Reshaping a minibinder for diaminopimelate epimerase

The surface this binder covers on diaminopimelate epimerase runs along the enzyme's N-terminal beta strand and spreads onto neighbouring helices and loops. It offers backbone hydrogen-bonding groups, hydrophobic side chains and several positive charges.

The target sequence: MKFWKMHGLGNDYIVVDNRREELAEEALPDLARKLCRRRFSVGSDGILLVYDSEVADAKMRIFNPDGSEAEMCGNGIRCFVKFCYENRIISKLDPTVET

The starting minibinder, 94 residues long: GPPRIPRVRNIPPDGDPSDDSPASRRHGYLPLDPNGSIPPLVFAFDLPNDAEPSEEILALLRELETASDPEAVIDRLREAARREGGEVEVYNLN

The two are predicted to dock like this:
């Protein structure tokens, strides 16, 4: 599995391009609970997943360490956009992100 | 210097992408840490399993948090990833 551990403004995130990794929908809550555990696993404030979007340049999904899905994450979107630029998922100067 | 990151415009699930109001743009621009109080490190993992990294990899990540010589720990992290049939790249985004 390919993933990045990234930091932004005092938070850290695991970022996965799920267009390529194709992690099963039913596995996402458990994966977040496992990988986000500090000292026992990778440790992060959450997992950010990249999807294709019909209405924006990319779609971001967010899973909290407890396995629940969040709608928005202000610090996370910075990590998400940087990940997308470095991996050539987004090339615009003013990209839009569906959440 | 001023941040060089792109402006971001988020569209919530029930949002109208043609809506150009100030409220619609409220979350569209968040700079990276512009003052660089701690340089952001990025660890790009490519590991052969679809689950958790090995205990060796995790121990090296913990060691890195307090390392006086982080370059040496990063070299060991790369080597451990290769031994497991994977790879780790490390970027400084500063």
């Amino acid at each position: 599995m390919k993933f990045w551990k990234m930091h932004g403004l005092g938070n850290d995130y695991i970022v996965v391009d799920n267009r390529r990794e194709e992690l099963a929908e039913e596995a996402l809550p458990d994966l977040a609970r496992k990988l986000c555990r500090r000292r026992f696993s990778v440790g992060s404030d959450g997992i950010l997943l990249v999807y294709d979007s019909e209405v924006a340049d990319a779609k971001m999904r967010i899973f909290n360490p407890d396995g629940s899905e969040a709608e928005m994450c202000g610090n996370g979107i910075r990590c998400f956009v940087k990940f997308c630029y470095e991996n050539r998922i987004i090339s615009k100067l003013d990209p839009t992100v569906e959440t | 210097g001023p941040p060089r990151i792109p402006r971001v415009r988020n569209i919530p699930p029930d949002g109208d992408p043609s809506d150009d109001s100030p409220a619609s743009r409220r979350h569209g621009y968040l700079p990276l840490d512009p003052n660089g109080s701690i340089p952001p490190l990025v660890f790009a993992f490519d590991l052969p399993n679809d689950a958790e990294p090995s205990e060796e990899i995790l121990a090296l990540l913990r060691e890195l948090e307090t390392a006086s010589d982080p370059e040496a720990v990063i070299d060991r992290l790369r080597e451990a990833a290769r031994r497991e049939g994977g790879e780790v790249e490390v970027y400084n985004l500063n």

All structures and binding effects here are inferred by computation, not observed in experiments.

At the start, the binder's first strand pairs with the target's: binder Phe43, Phe45 and Leu47 form backbone hydrogen bonds with target Lys5, Phe3 and Met1, respectively. Each variant makes several swaps in the baseline, the best binder so far, so its outcome belongs to the whole set.

1. Predicted affinity after p.Asp33Val/p.Pro40Asn/p.Asp50Ile is about unchanged, and the starting design remains the baseline. The original residues only graze target Leu9, His7 and Met1, respectively, so there may be little to lose. The variant cannot be placed reliably on the target, leaving its new contacts unknown.

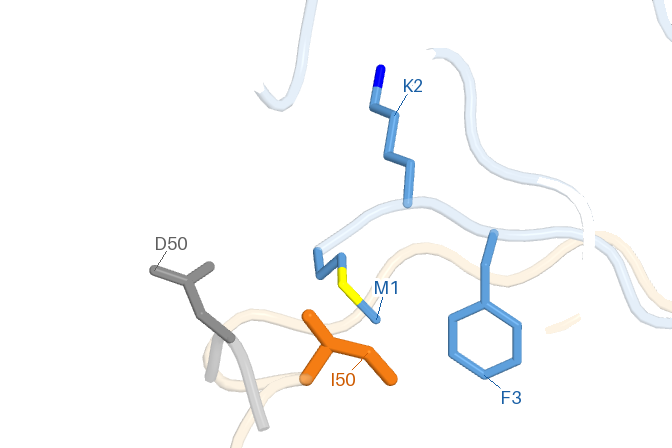
The p.Asp50Ile swap overlaid on the baseline pose near target Met1, Lys2 and Phe3, with the old side chain gray, the new one orange and target residues blue. Throughout, dashed lines are the polar contacts of just the one model drawn; the text counts only contacts that most of the models share.

2. The computed binding outcome for p.Pro6Ile/p.Pro31Ala/p.Tyr91Lys, compared with the baseline, is a loss. Binder Tyr91, in the second strand, originally rests against target Trp4. Of the loop prolines, Pro31 brushes target Arg78 and Pro6 has no steady partner. Replacing prolines may loosen the loops, but without a dependable pose the cause stays open.

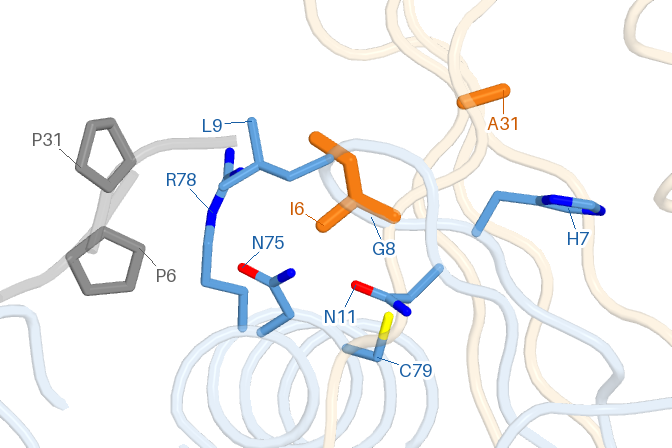
The p.Pro6Ile/p.Pro31Ala swaps on the baseline pose, with target residues including Leu9, Asn75 and Arg78.

3. For p.Pro17Gly/p.Phe45Trp/p.Leu47Phe/p.Leu93Met, the modelled consequence for complex formation is a loss. Binder Phe45 and Leu47 belong to the paired strand, with Phe45 also lying against target Phe3. Binder Leu93 meets target Lys82, while Pro17 makes no lasting contact. Larger rings might crowd the strand pairing, though the variant's placement is too uncertain to tell.

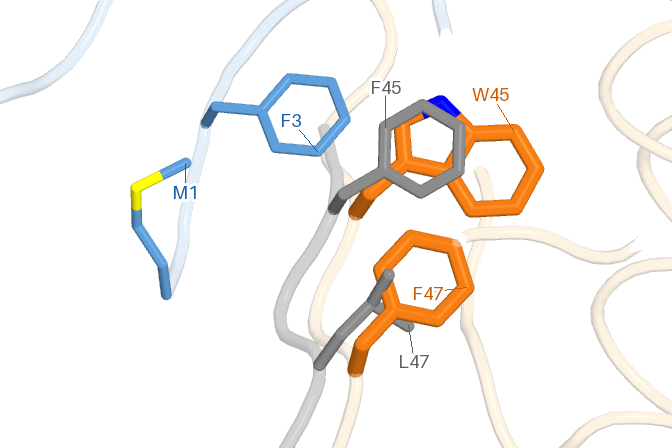
The p.Phe45Trp/p.Leu47Phe swaps with target Met1 and Phe3.

4. The swaps p.Asp33Leu/p.Ala44Gly/p.Asp46Leu are predicted to leave the binder about as potent as the baseline, and are not kept. In the original strand, Ala44 contacts target Trp4 and Asp46 contacts target Lys2, while loop residue Asp33 skims target Leu9. These side chains seem replaceable in this setting, although no trustworthy pose shows what their substitutes do.

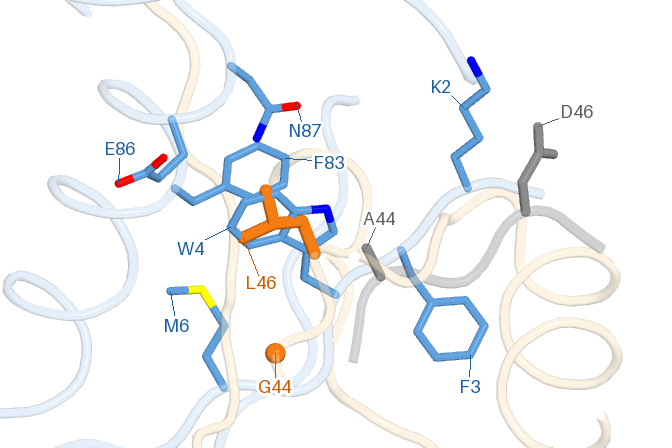
The p.Ala44Gly/p.Asp46Leu swaps on the baseline pose, with target residues including Lys2, Trp4 and Met6.

5. Relative to the baseline, p.Arg7Phe/p.Pro31Gln/p.Asn49Tyr/p.Arg62Tyr makes the predicted interaction weaker. Binder Arg62, in the second helix, hydrogen-bonds to the backbone of target Arg39, and binder Asn49 pairs its backbone with target Met1. The other two positions touch the target only lightly. Tyrosine may fail to reproduce arginine's long, flexible reach, but no clear pose confirms this.

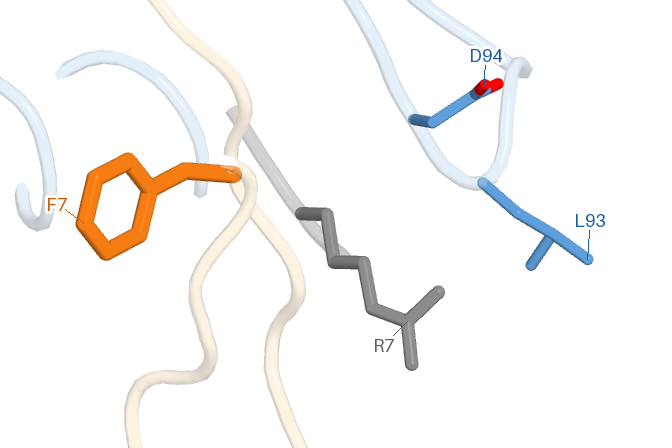
The p.Arg7Phe swap on the baseline pose, with target Leu93 and Asp94.

6. Expected affinity after p.Arg9Ala/p.Leu32Tyr/p.Phe43His is reduced. Beforehand, binder Phe43 pairs with target Lys5, binder Leu32 grazes target Arg78 and Lys82, and Arg9 has no stable partner. Histidine keeps the backbone groups but has a smaller, more polar ring, which may suit this strand less well. The new contacts are unresolved.

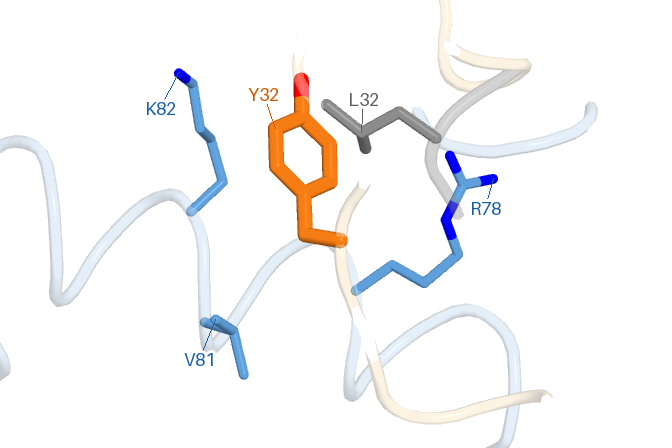
The p.Leu32Tyr swap on the baseline pose, with target Arg78, Val81 and Lys82.

7. The predicted outcome for p.Arg7Leu/p.Pro17Met/p.Leu30Ile/p.Glu52Asp, against the baseline, is a loss of binding. All four sit in loops, where Leu30 leans on target Arg78 and Glu52 on target Leu35, while the others make little or no contact. Altered branching and a shorter side chain could disturb that fit, but there is no reliable pose to check.

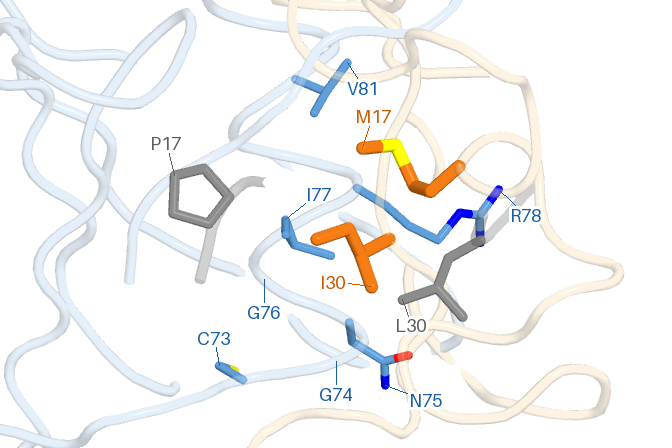
The p.Pro17Met/p.Leu30Ile swaps on the baseline pose, with target residues including Ile77, Arg78 and Val81.

8. For p.Pro40Tyr/p.Leu58Ala/p.Tyr91Lys, the computed effect on complex formation is a large gain, and this variant becomes the baseline. Where binder Pro40 merely brushed target His7, tyrosine settles against target Met6, Gly8 and Lys82. Along the same strand, Leu41 gains a backbone hydrogen bond with target His7, and Phe43 now presses against target Lys5. In the helix, Ala58 meets target Phe40 and Ser41, where leucine met Ser41 and Val42. Binder Lys91 retains the contact with target Trp4.

Plausibly, tyrosine fills space while removing proline lets the strand pairing extend. No swap is isolated, however, and p.Tyr91Lys also appears in the loss of variant 2.

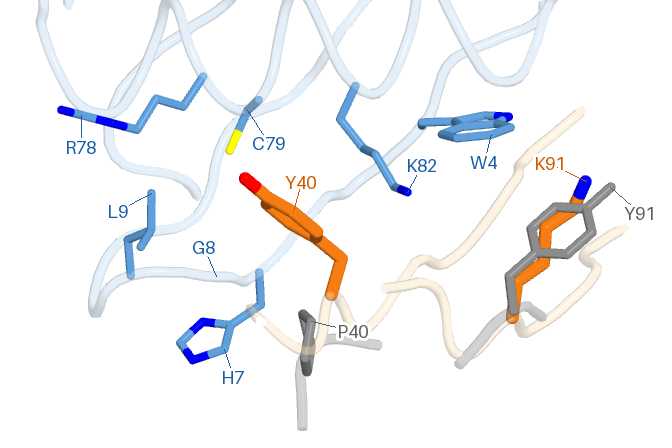
The p.Pro40Tyr/p.Tyr91Lys swaps with target residues including Trp4, His7, Gly8 and Lys82.

9. The swaps p.Val8Ser/p.Arg26Glu/p.Glu52Leu/p.Glu55Pro are predicted to make the binder more potent, and all four join the baseline. Binder Glu52 had only glancing contact with target Lys34 and Leu35. Leucine nestles among target Met1, Phe3 and Leu35, a hydrophobic patch that probably suits it better than a carboxylate.

The pose shifts, and binder Asn49 gains a hydrogen bond to the backbone of target Met1. Ser8 gives up valine's packing with target Ile77, Val81 and Val97, while Glu26 makes only faint contact and Pro55 no steady one. Binder Arg9 loses its backbone bond to target Val97, and Asn10 its packing with target Met72 and Thr99. The gains apparently outweigh these costs.

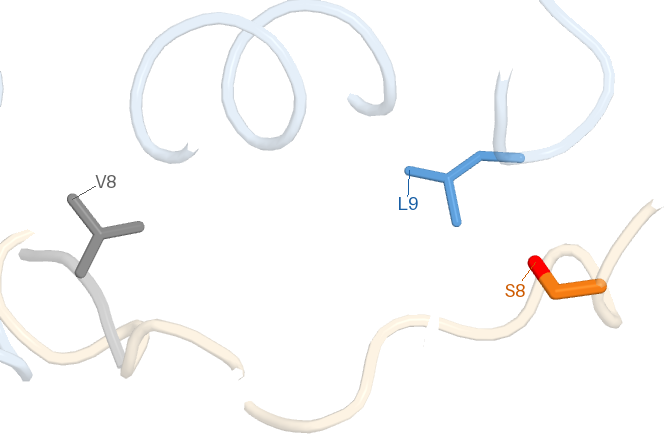
The p.Val8Ser swap near target Leu9, with the earlier binder overlaid on the new pose.

10. Relative to the baseline, p.Asp14Trp/p.Pro31Ile/p.Leu32Ile makes the modelled interaction weaker. By now, binder loop residue Leu32 lies against target Val81, Tyr85 and Leu93, sharing a backbone hydrogen bond with the last. In the shifted pose, Ile32 meets only target Arg78, and Trp14 and Ile31 lose their predecessors' light contacts. Isoleucine branches closer to the backbone and may fit the hydrophobic site less well.

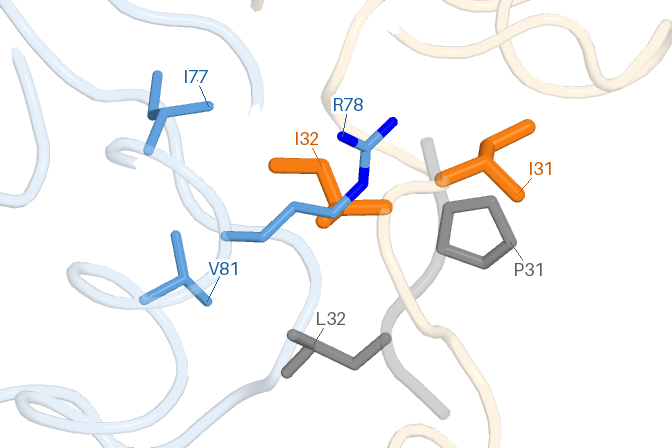
The p.Pro31Ile/p.Leu32Ile swaps with target Ile77, Arg78 and Val81, the baseline overlaid on the variant's pose.

11. Predicted affinity after p.Gly28Trp/p.Ile38Met/p.Asp46Trp is sharply reduced. Binder Gly28 skimmed target Pro95 and Thr96, whereas tryptophan reaches target Met72 and Ile77 as the pose shifts. Met38 and Trp46 keep the existing contacts with target Leu9 and Lys2. These contacts do not explain the drop, though replacing glycine could strain the loop.

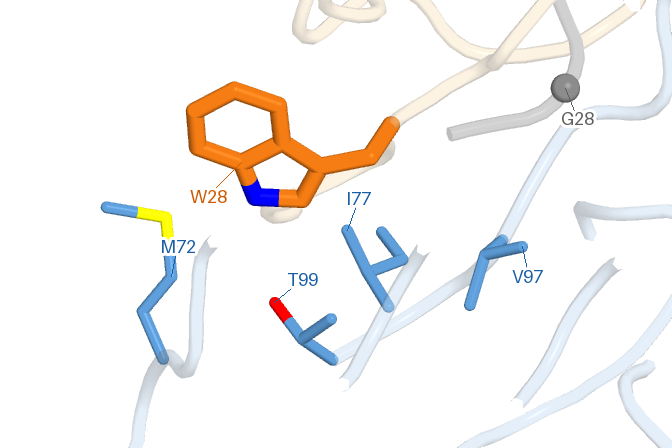
The p.Gly28Trp swap with target Met72, Ile77, Val97 and Thr99, the baseline overlaid on the variant's pose.

12. The computed binding outcome for p.Pro2Lys/p.Asn10Asp/p.Glu65Arg, against the baseline, is a loss. Binder Glu65 lightly touched target Arg39, while its replacement puts a positive charge near target Arg38, suggesting repulsion. Asp10 loses asparagine's hydrogen bond to target Asn75, and position 2 stays unengaged. As the pose shifts, binder Leu52 trades target Met1 and Phe3 for Lys34, and binder Pro53 trades target Ser41 for Leu35.

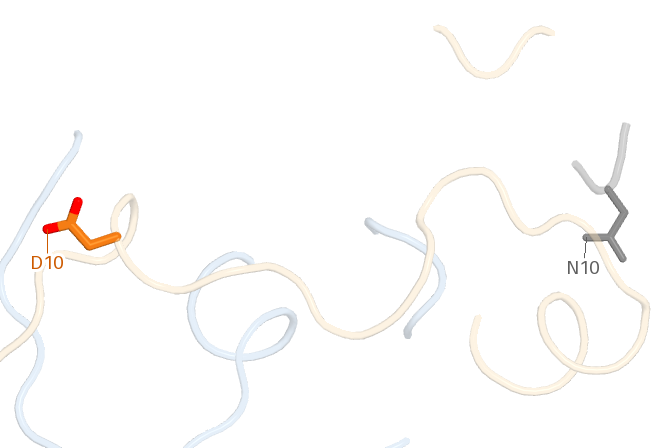
The p.Asn10Asp swap, the baseline overlaid on the variant's pose, with no target residue near enough to draw.

13. For p.Arg9Ile/p.Pro13Ser/p.Phe43Gly/p.Phe45Gln, the predicted consequence for complex formation is a large loss. Binder Arg9 and Pro13 hardly touch the target, but Phe43 covers target Lys5 and His7, and Phe45 covers target Phe3. Removing both rings probably sacrifices packing, and glycine tends to destabilize strands. No dependable pose is available to confirm this.

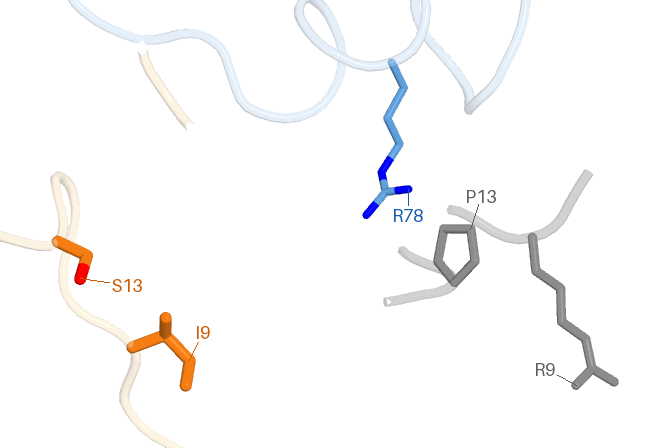
The p.Arg9Ile/p.Pro13Ser swaps on the baseline pose, with target Arg78.

14. The swaps p.Pro2Asp/p.Asn10Phe/p.His27Ser are expected to leave the binder about equally potent, so the baseline stands. In a shifted pose, binder position 10 exchanges its hydrogen bond to target Asn75 for packing against target Ile77 and Val97. Ser27 drops a faint contact with target Val97, and position 2 remains free. The hydrogen bond seems dispensable, perhaps because the packing compensates.

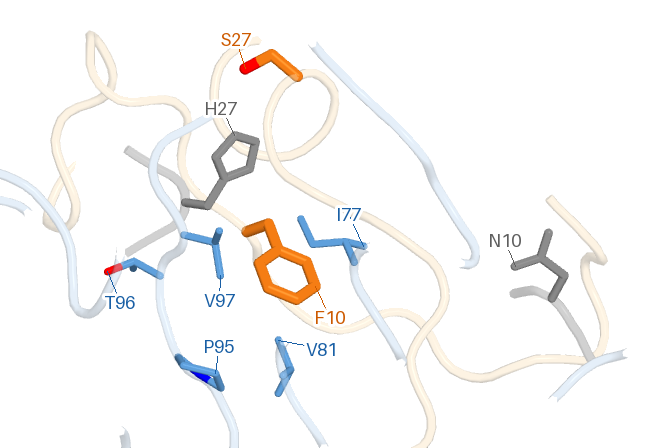
The p.Asn10Phe/p.His27Ser swaps with target residues including Ile77 and Val97, the baseline overlaid on the variant's pose.

15. Relative to the baseline, p.Leu30Gly/p.Phe43Leu/p.Pro53Ile/p.Leu61His makes the predicted interaction weaker. The binder adopts a different pose, in which Leu43 keeps the backbone bond to target Lys5 but lacks the ring's packing with Lys5 and His7. Binder position 53 leaves target Ser41 and Val42 for Lys34, and Gly30 sheds leucine's light contacts. His61 sits more firmly against target Val42, apparently without making up the difference.

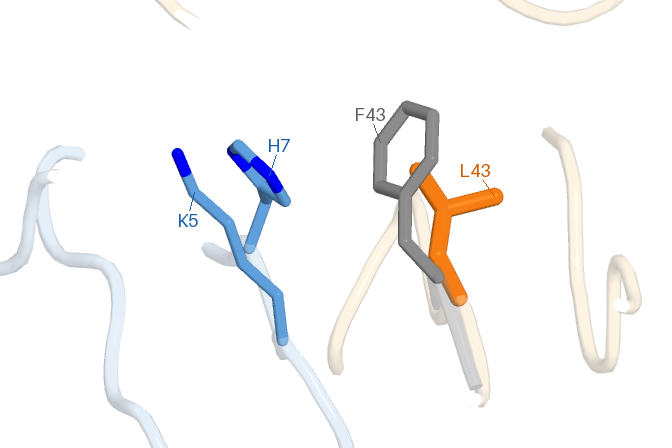
The p.Phe43Leu swap with target Lys5 and His7.

16. Modelled affinity after p.Pro12Val/p.Asp14Thr/p.Val42Thr/p.Leu61Ala is greatly reduced. Binder positions 12 and 14 formerly grazed target Arg78. In a different pose, Val12 contacts target Met72 and Ile77 and hydrogen-bonds to Val97, while Thr14 contacts target Val81 and bonds to Pro95. Ala61 loses a light contact, and Thr42 still meets target Trp4 and Met6. Placing a hydroxyl against those hydrophobic residues may be costly, but the contacts alone do not explain so large a loss.

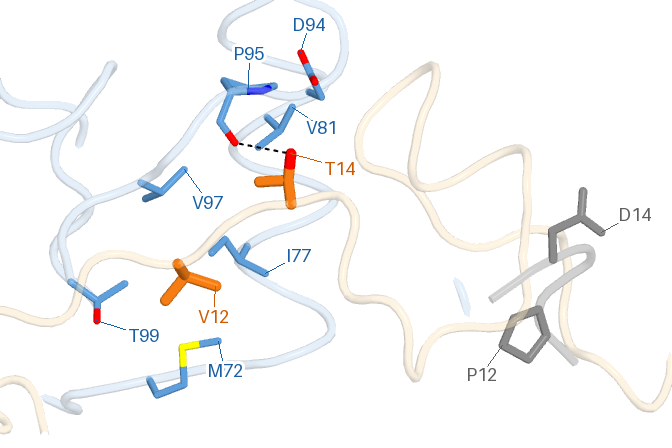
The p.Pro12Val/p.Asp14Thr swaps with target residues including Met72, Ile77, Pro95 and Val97, the baseline overlaid on the variant's pose.

The best design overall is variant 9, predicted to bind far better than the start. It combines p.Pro40Tyr/p.Leu58Ala/p.Tyr91Lys with p.Val8Ser/p.Arg26Glu/p.Glu52Leu/p.Glu55Pro, and its interface is modelled with confidence.

Its sequence: GPPRIPRSRNIPPDGDPSDDSPASREHGYLPLDPNGSIPYLVFAFDLPNDALPSPEIAALLRELETASDPEAVIDRLREAARREGGEVEVKNLN

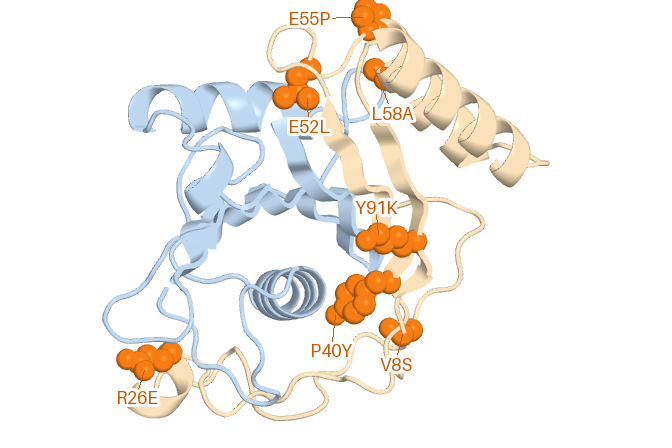
The whole final complex, with the target pale blue, the binder pale orange and side chains that differ from the start as orange spheres.

So what does this target want? The predictions favor a binder strand, residues 40 to 47, paired with the target backbone from Met1 to His7 and carrying mostly hydrophobic side chains. In the best design, binder Tyr40 covers target Met6, Gly8, Cys79 and Lys82. The rings of binder Phe43 and Phe45 cover target Lys5, His7 and Phe3, and nonpolar binder Val42 faces target Trp4 and Met6.

Around that strand, they favor leucine at binder position 52 for target Met1, Phe3 and Leu35, and leucine at 32 for target Val81, Tyr85 and Leu93. Binder Pro53, a small Ala58 and the hydrogen-bonding Arg62 hold the target loop from Arg39 to Val42.

Because swaps always come in groups, the cautions are inferences. The predictions argue against replacing the strand's phenylalanines or binder Leu32, making binder position 42 polar, and placing positive charge near target Arg38. Extra loop contacts deserve care too, since they can accompany a displaced pose and much weaker predicted binding.